Q: What surface of ribosome-binding factor A does this antibody Fv cover?

A: It covers a beta-sheet face and adjoining helices of this protein from unclassified Gammaproteobacteria. All structures and effects on binding here are a model's predictions, presumably reasonable guesses, rather than measurements.

Q: The target sequence is: MAKEFSRSRRVADLIQRELAGLIQRDIQDHDLGMVTLSTIDVSPDLKNAKVFFTCIGNTATLEQVVVRLNAHIGQFRHELSKTLILRSVPKLKFVYDYSLDRANKLTSLIDSLHIDASDTEQNPDQQD

The starting antibody, numbered sequentially along each chain, is: VH: QVQLKQSGPGLVQPSQSLSITCTVSGFEIEMEDFHWVRQSPGKGLEWLGLIIHFGKKAYSPAFISRLSISEDNSKSQVFFKMNSLQADDTAIYFCARIDDELGGRALIYWGQGTSVTVSS VL: DIVMTQSQKFMSTTVGDRVSITCKASQNVGNLFAWYQQKPGQSPKLLIYSASSRYTGVPDRFTGSGSGTDFTLTISNMQSEDLADYFCQQSYDDSLFTFGGGTKLEIK

Predicted starting complex, target first:
Amino acid sequence: MAKEFSRSRRVADLIQRELAGLIQRDIQDHDLGMVTLSTIDVSPDLKNAKVFFTCIGNTATLEQVVVRLNAHIGQFRHELSKTLILRSVPKLKFVYDYSLDRANKLTSLIDSLHIDASDTEQNPDQQD
Amino acid sequence: QVQLKQSGPGLVQPSQSLSITCTVSGFEIEMEDFHWVRQSPGKGLEWLGLIIHFGKKAYSPAFISRLSISEDNSKSQVFFKMNSLQADDTAIYFCARIDDELGGRALIYWGQGTSVTVSS
Amino acid sequence: DIVMTQSQKFMSTTVGDRVSITCKASQNVGNLFAWYQQKPGQSPKLLIYSASSRYTGVPDRFTGSGSGTDFTLTISNMQSEDLADYFCQQSYDDSLFTFGGGTKLEIK
């Protein structure tokens, strides 16, 4: 139980590091823009991984970016198998991370109100 | 093609529980997000909650105290349970799914709906 | 809660007309917005996602426009099979999707 949870996080971290490099090095499609991995969730049985990403400067549509990244899953799993010491590499699925998009829109709105002097009328919400 | 098939209609007495099963075909459910929505003449469409990839859940604040969503991946089934039903819970209940490869988080696949009547 | 308002509950129309259905969000939802069609006894069907993208199989007479808070679904050259209820929906708040109250298209 606790071990499986820790393993999933560990595998997610390993995949994120290796996969980020593979995307930058091996995918030469300028239409995708700058693809950034935000979070990887790995199932407790280590068979599946959902890879959340954002992109900036893409000329392709978000749907096209998702389709093209997912078309490379076989190649990515093959390369990951060379560097990760796992019984098998999880199945991958790339999904756009809309939560970062929402956060960026809120930050932009606040900046445009001209109330962003240093120290601001701060919300300590980031402190939970 | 993806299909979501719901359990049959329900007649429920006040303060009883409602249980609905959504049986999924066409893909593995473990990596997908499933939503529950109800529709009533007085309140229209109301989002109730979801179960997301690998079993994490979220519930609308209005229903969180009496709603439970779960899944059985081996049977490709998603389960909805709501307790303490009242007359204004009379509605058609839907399971629905997004498609992670499309943007916008739109609900693309819908079950046929389960008509639930709460009567004394 | 993000309130989605469809101010027109009913709209009378005729075959061949151009019809515009509006929806207003109580706050900026970007383009995380969809339109659904629902015929009696059926489940909702997705028409437009991401504010302006037509879902597969949706006729090109359906056009979604707008962003932020003001959204419009336009049906050009209205057909008899387009008589239905139409709902807007925001997915900006992924912890609480909300829907508009619906707009029913009817003859005359």

What about heavy-chain F54L with light-chain Y49L and D94R?

A: Heavy-chain F54 rests on target D41, V42, S43 and N48. Light-chain Y49 touches target E63, and D94 pairs with target R102. Predicted affinity decreases. No reliable pose emerges, though an arginine facing R102 would plausibly be repelled.

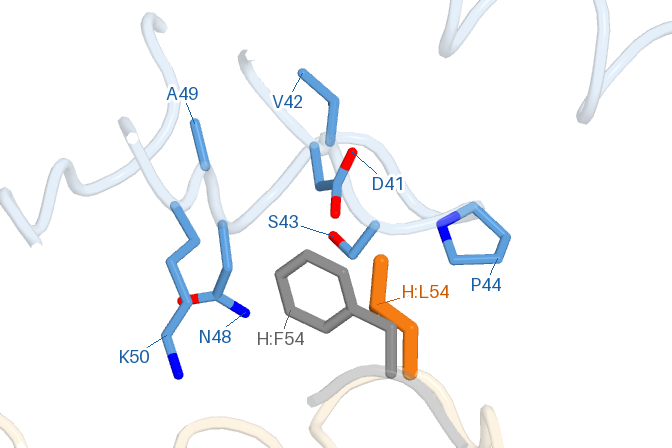
Heavy-chain F54L overlaid on the parent's pose near target D41, S43 and N48, with the old side chain gray, the new orange and the target blue. Here and below, any dashes link polar atoms that lie close in one sampled model; some don't hold up in repeat predictions, and the text doesn't count them.

Q: And heavy-chain F54H and D100N with light-chain N31D?

A: Besides changing F54, this replaces heavy-chain D100, which pairs with target K50 and K93, and light-chain N31, which grazes target K105. The design comes out behind in the prediction. Its placement is uncertain, but neutralizing D100 may cost both salt bridges.

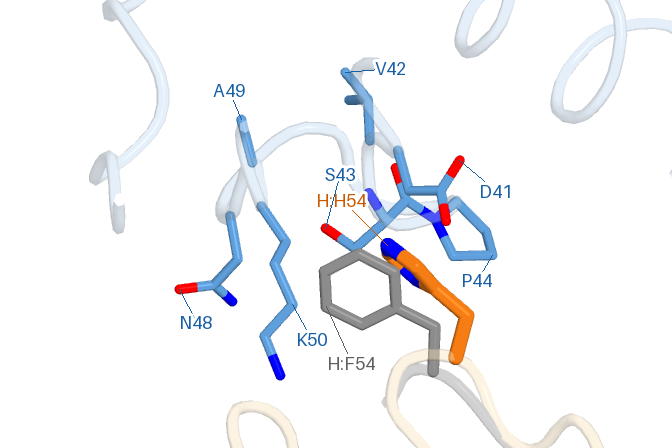
Heavy-chain F54H overlaid on the parent's pose near target D41, S43 and N48.

Q: How about heavy-chain R105H with light-chain G30S and Y92F?

A: Heavy-chain R105 lies against target Y98. Light-chain G30 brushes target K105, while Y92 hydrogen-bonds to target R102. The set is predicted to diminish binding. Phenylalanine lacks tyrosine's hydroxyl, but without a dependable pose the cause stays open.

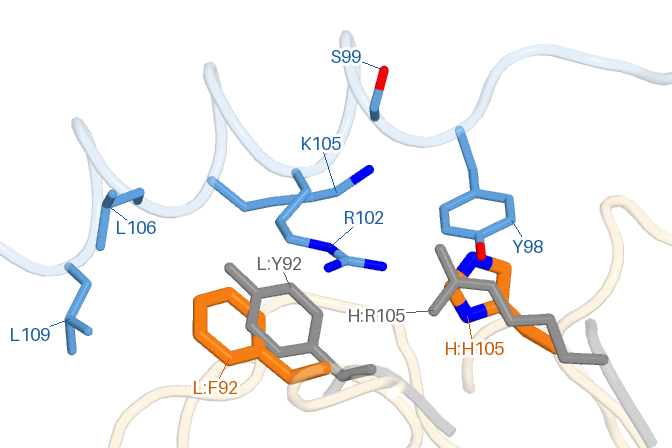
Light-chain Y92F and heavy-chain R105H near target Y98 and R102.

Q: What happens with heavy-chain H53W and F54Y plus light-chain S50N?

A: Heavy-chain H53 hydrogen-bonds to target D41 and contacts K50 and F52, with heavy-chain F54 alongside. Light-chain S50 skims target E63. These edits are predicted to be damaging. The model cannot place the antibody confidently; larger rings might crowd the sheet.

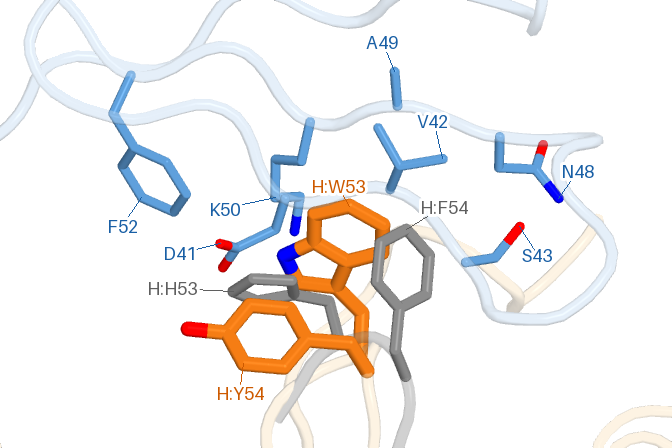
Heavy-chain H53W and F54Y overlaid on the parent's pose near target D41, K50 and F52.

Q: What about heavy-chain D33E and G103I with light-chain L32F?

A: Heavy-chain D33 grazes target K50, and G103 grazes target E63 and Y98. Light-chain L32 rests on that same tyrosine. Predicted affinity increases greatly, and this becomes the parent.

In a shifted pose, heavy-chain I103 packs against target L62, E63, Y96 and Y98, with a backbone hydrogen bond to E63. Light-chain F32 spans target Y98, D101 and R102, while heavy-chain E33 makes no lasting contact. Added nonpolar packing probably outweighs the bonds that light-chain Y92 and D93 lose to target R102, though the edits share the credit.

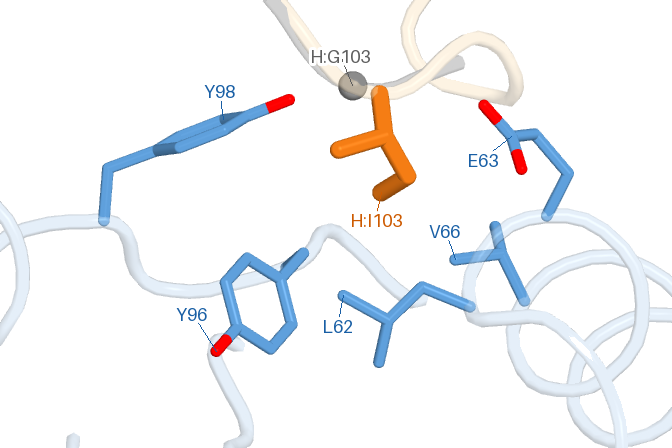
Heavy-chain G103I near target L62, E63, Y96 and Y98, with the old binder overlaid on the new pose.

Q: And heavy-chain D100E and I103P with light-chain F33L?

A: Heavy-chain D100 pairs with the two target lysines, and I103 fills the patch around target Y96. Light-chain F33 has no stable target contact. The prediction puts this design behind. Heavy-chain E100 keeps both salt bridges, but P103 touches only target Y98, and heavy-chain G104 loses its backbone bond to that residue. Proline, compact and lacking an amide hydrogen, is the likeliest cause.

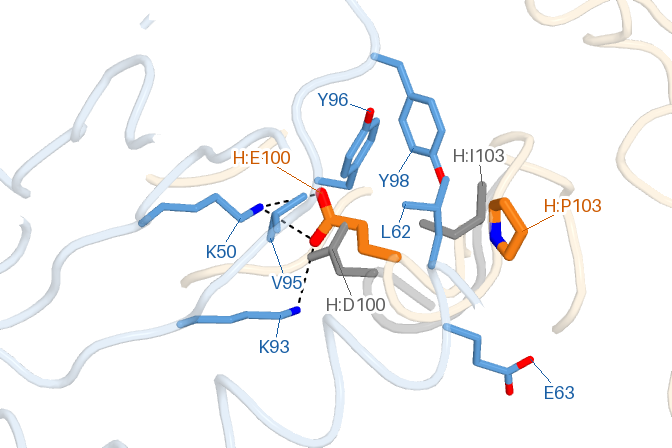
Heavy-chain D100E and I103P near target K50, K93 and Y98.

Q: What does heavy-chain I108V do alone?

A: This CDR-H3 isoleucine makes no steady contact with the target. The edit is predicted to be advantageous and is carried forward. Valine makes none either, so contacts do not explain the gain, although the pose shifts.

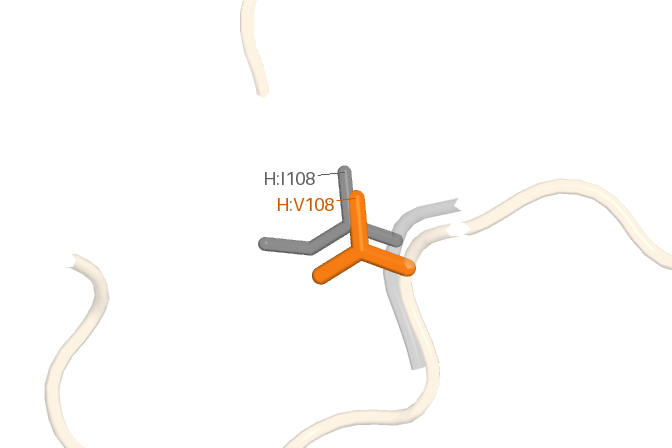
Heavy-chain I108V, with no target residue close enough to draw.

Q: And heavy-chain I103A alone?

A: The isoleucine touches target L62, E63, Y96 and Y98. Predicted affinity decreases sharply. The pose moves, and alanine keeps the backbone bond to E63 but packs only against Y98. This single edit suggests that the larger nonpolar side chain itself matters.

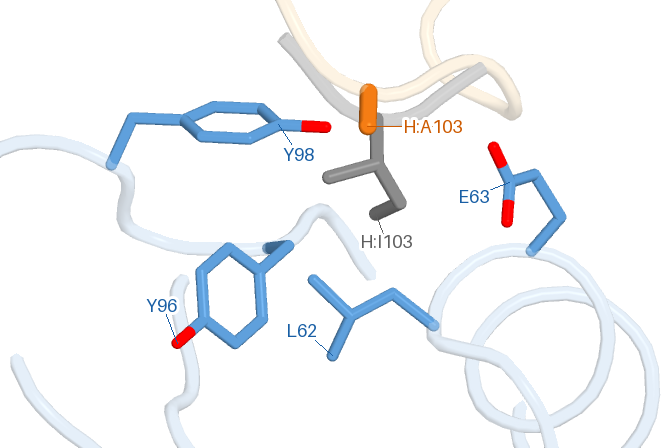
Heavy-chain I103A near target L62, E63, Y96 and Y98.

Q: How about heavy-chain I103T and G104S with light-chain Y49H?

A: Next to that isoleucine, heavy-chain G104 bonds through its backbone to target Y98. Light-chain Y49 hydrogen-bonds to target E63. The combination is predicted to diminish binding. Threonine still reaches target L62, E63 and Y96, but not Y98, and all three residues lose their hydrogen bonds. The cost may well be shared.

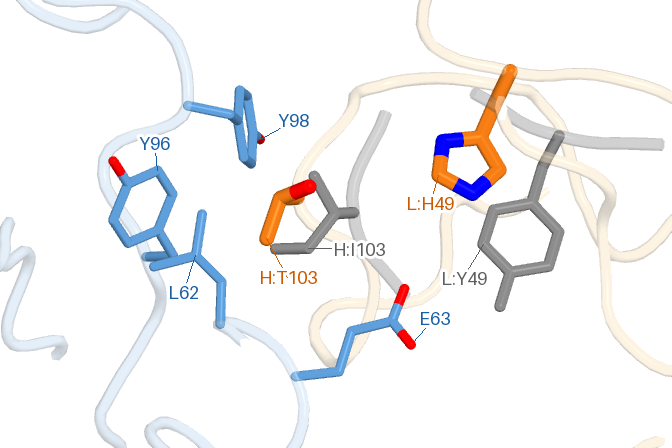
Heavy-chain I103T and light-chain Y49H near target L62, E63, Y96 and Y98.

Q: What about light-chain F33L by itself?

A: F33 has no lasting target contact. The edit is predicted to be tolerated, with essentially no change, and the parent stays. Leucine also stays clear of the target, and presumably serves similarly within the antibody.

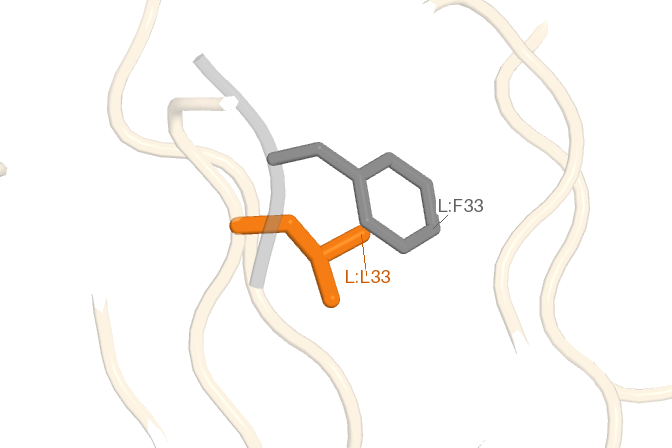
Light-chain F33L, with no target residue close enough to draw.

Q: And heavy-chain D100P with light-chain F32A and D94H?

A: Heavy-chain D100 pairs with target K50 and K93. Light-chain F32 covers target Y98, D101 and R102, while D94 pairs with R102 and touches target L106. This design comes out far behind in the prediction. No trustworthy pose results; removing two acids and an aromatic ring probably strips several supports at once.

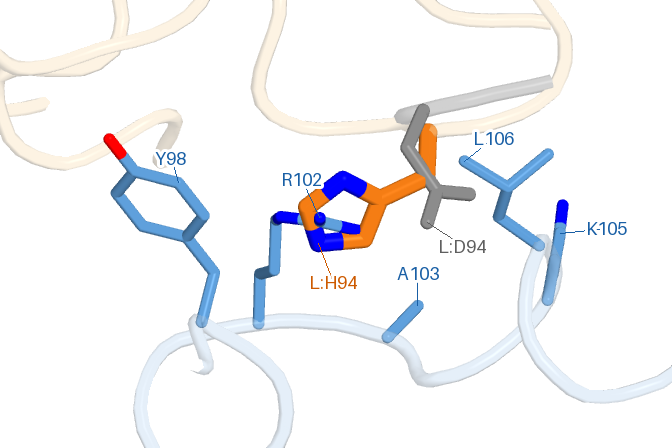
Light-chain D94H overlaid on the parent's pose near target R102 and L106.

Q: What about heavy-chain L102I and I103P with light-chain F32L?

A: Heavy-chain L102 grazes target E63 and Y98, while I103 and light-chain F32 both pack against Y98 and its surroundings. The edits are predicted to be severely damaging. As the pose shifts, heavy-chain I102 still only grazes the target, P103 retains just target L62 and E63, and light-chain L32 just target Y98. Thinner packing is the likely reason.

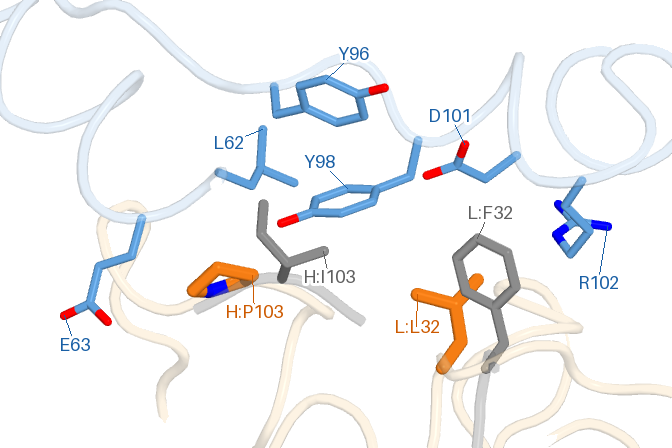
Heavy-chain I103P and light-chain F32L near target L62, E63, Y98 and R102.

Q: How about heavy-chain K56R and D100N with light-chain S95R?

A: Heavy-chain K56 pairs with target D41, and D100 with target K50 and K93. Light-chain S95 brushes target K105. Predicted affinity decreases steeply. In an altered pose, heavy-chain R56 keeps its salt bridge and light-chain R95 has no steady contact. Heavy-chain N100 still touches target V95 but loses both salt bridges, making the missing charge the main suspect.

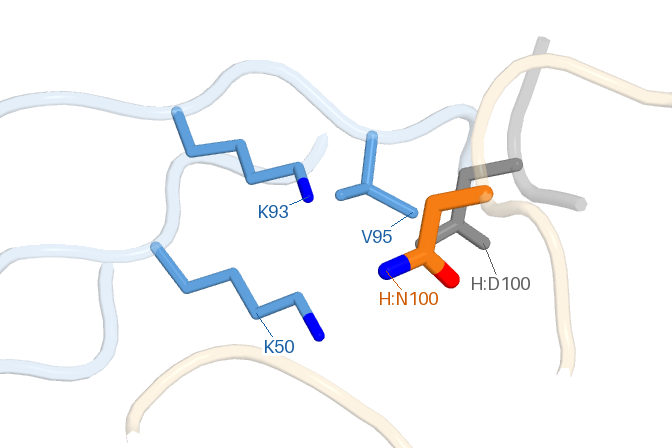
Heavy-chain D100N near target K50, K93 and V95.

Q: And heavy-chain E28D and I52R with light-chain D94E?

A: Heavy-chain E28 pairs with target K91, and I52 skims target L106. Light-chain D94 pairs with target R102. The set is predicted to boost binding and becomes the parent. Both salt bridges nevertheless fade to glancing contacts, and heavy-chain R52 has no stable partner. The shifted pose relieves a like-charge approach between heavy-chain R105 and target R102, which may help, but the new residues' contacts do not explain the gain.

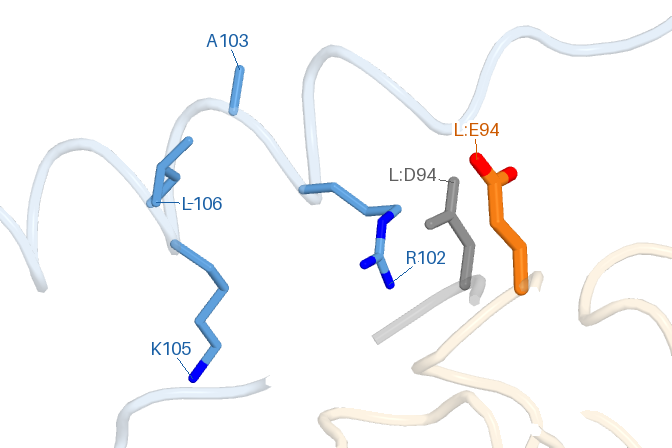
Light-chain D94E near target R102 and L106.

Q: What about heavy-chain H53R, I103F and G104M?

A: H53 hydrogen-bonds to target D41, I103 fills the patch around target Y96, and G104 bonds to target Y98. The prediction leaves this design far behind. Its pose is unresolved; the added bulk may not fit, and arginine could repel target K50.

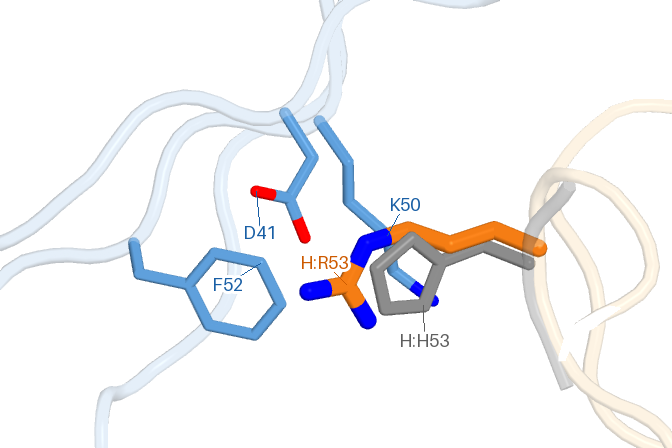
Heavy-chain H53R overlaid on the parent's pose near target D41, K50 and F52.

Q: Which design is best overall?

A: It carries heavy-chain E28D, D33E, I52R, G103I and I108V with light-chain L32F and D94E. It comes out far ahead of the start in the prediction, with a confidently modelled interface.

Its sequence is: VH: QVQLKQSGPGLVQPSQSLSITCTVSGFDIEMEEFHWVRQSPGKGLEWLGLIRHFGKKAYSPAFISRLSISEDNSKSQVFFKMNSLQADDTAIYFCARIDDELIGRALVYWGQGTSVTVSS VL: DIVMTQSQKFMSTTVGDRVSITCKASQNVGNFFAWYQQKPGQSPKLLIYSASSRYTGVPDRFTGSGSGTDFTLTISNMQSEDLADYFCQQSYDESLFTFGGGTKLEIK

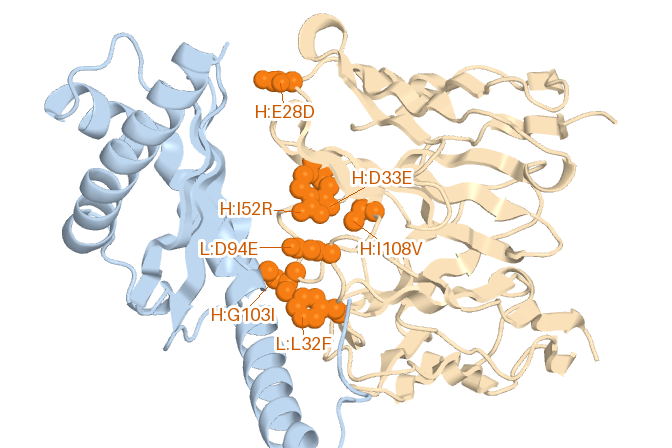
The final complex, with the target pale blue, the binder pale orange and changed side chains as orange spheres.

Q: What does this target want from a binder?

A: Most clearly, the predictions favor a sizeable nonpolar side chain, here isoleucine, at heavy-chain 103 against target L62, E63, Y96 and Y98. They also favor an acid at heavy-chain 100 facing target K50 and K93.

Evidence from combined edits supports keeping heavy-chain H53 and F54 by target D41, heavy-chain G104 and light-chain F32 by target Y98, and light-chain Y49 by target E63. Heavy-chain M31, E32 and K56 add sheet contacts but are never changed alone. Salt bridges to target K91 and R102 appear dispensable.

The predictions argue against shrinking heavy-chain 103 or placing proline there, neutralizing heavy-chain 100, and adding bulk at several close contacts together.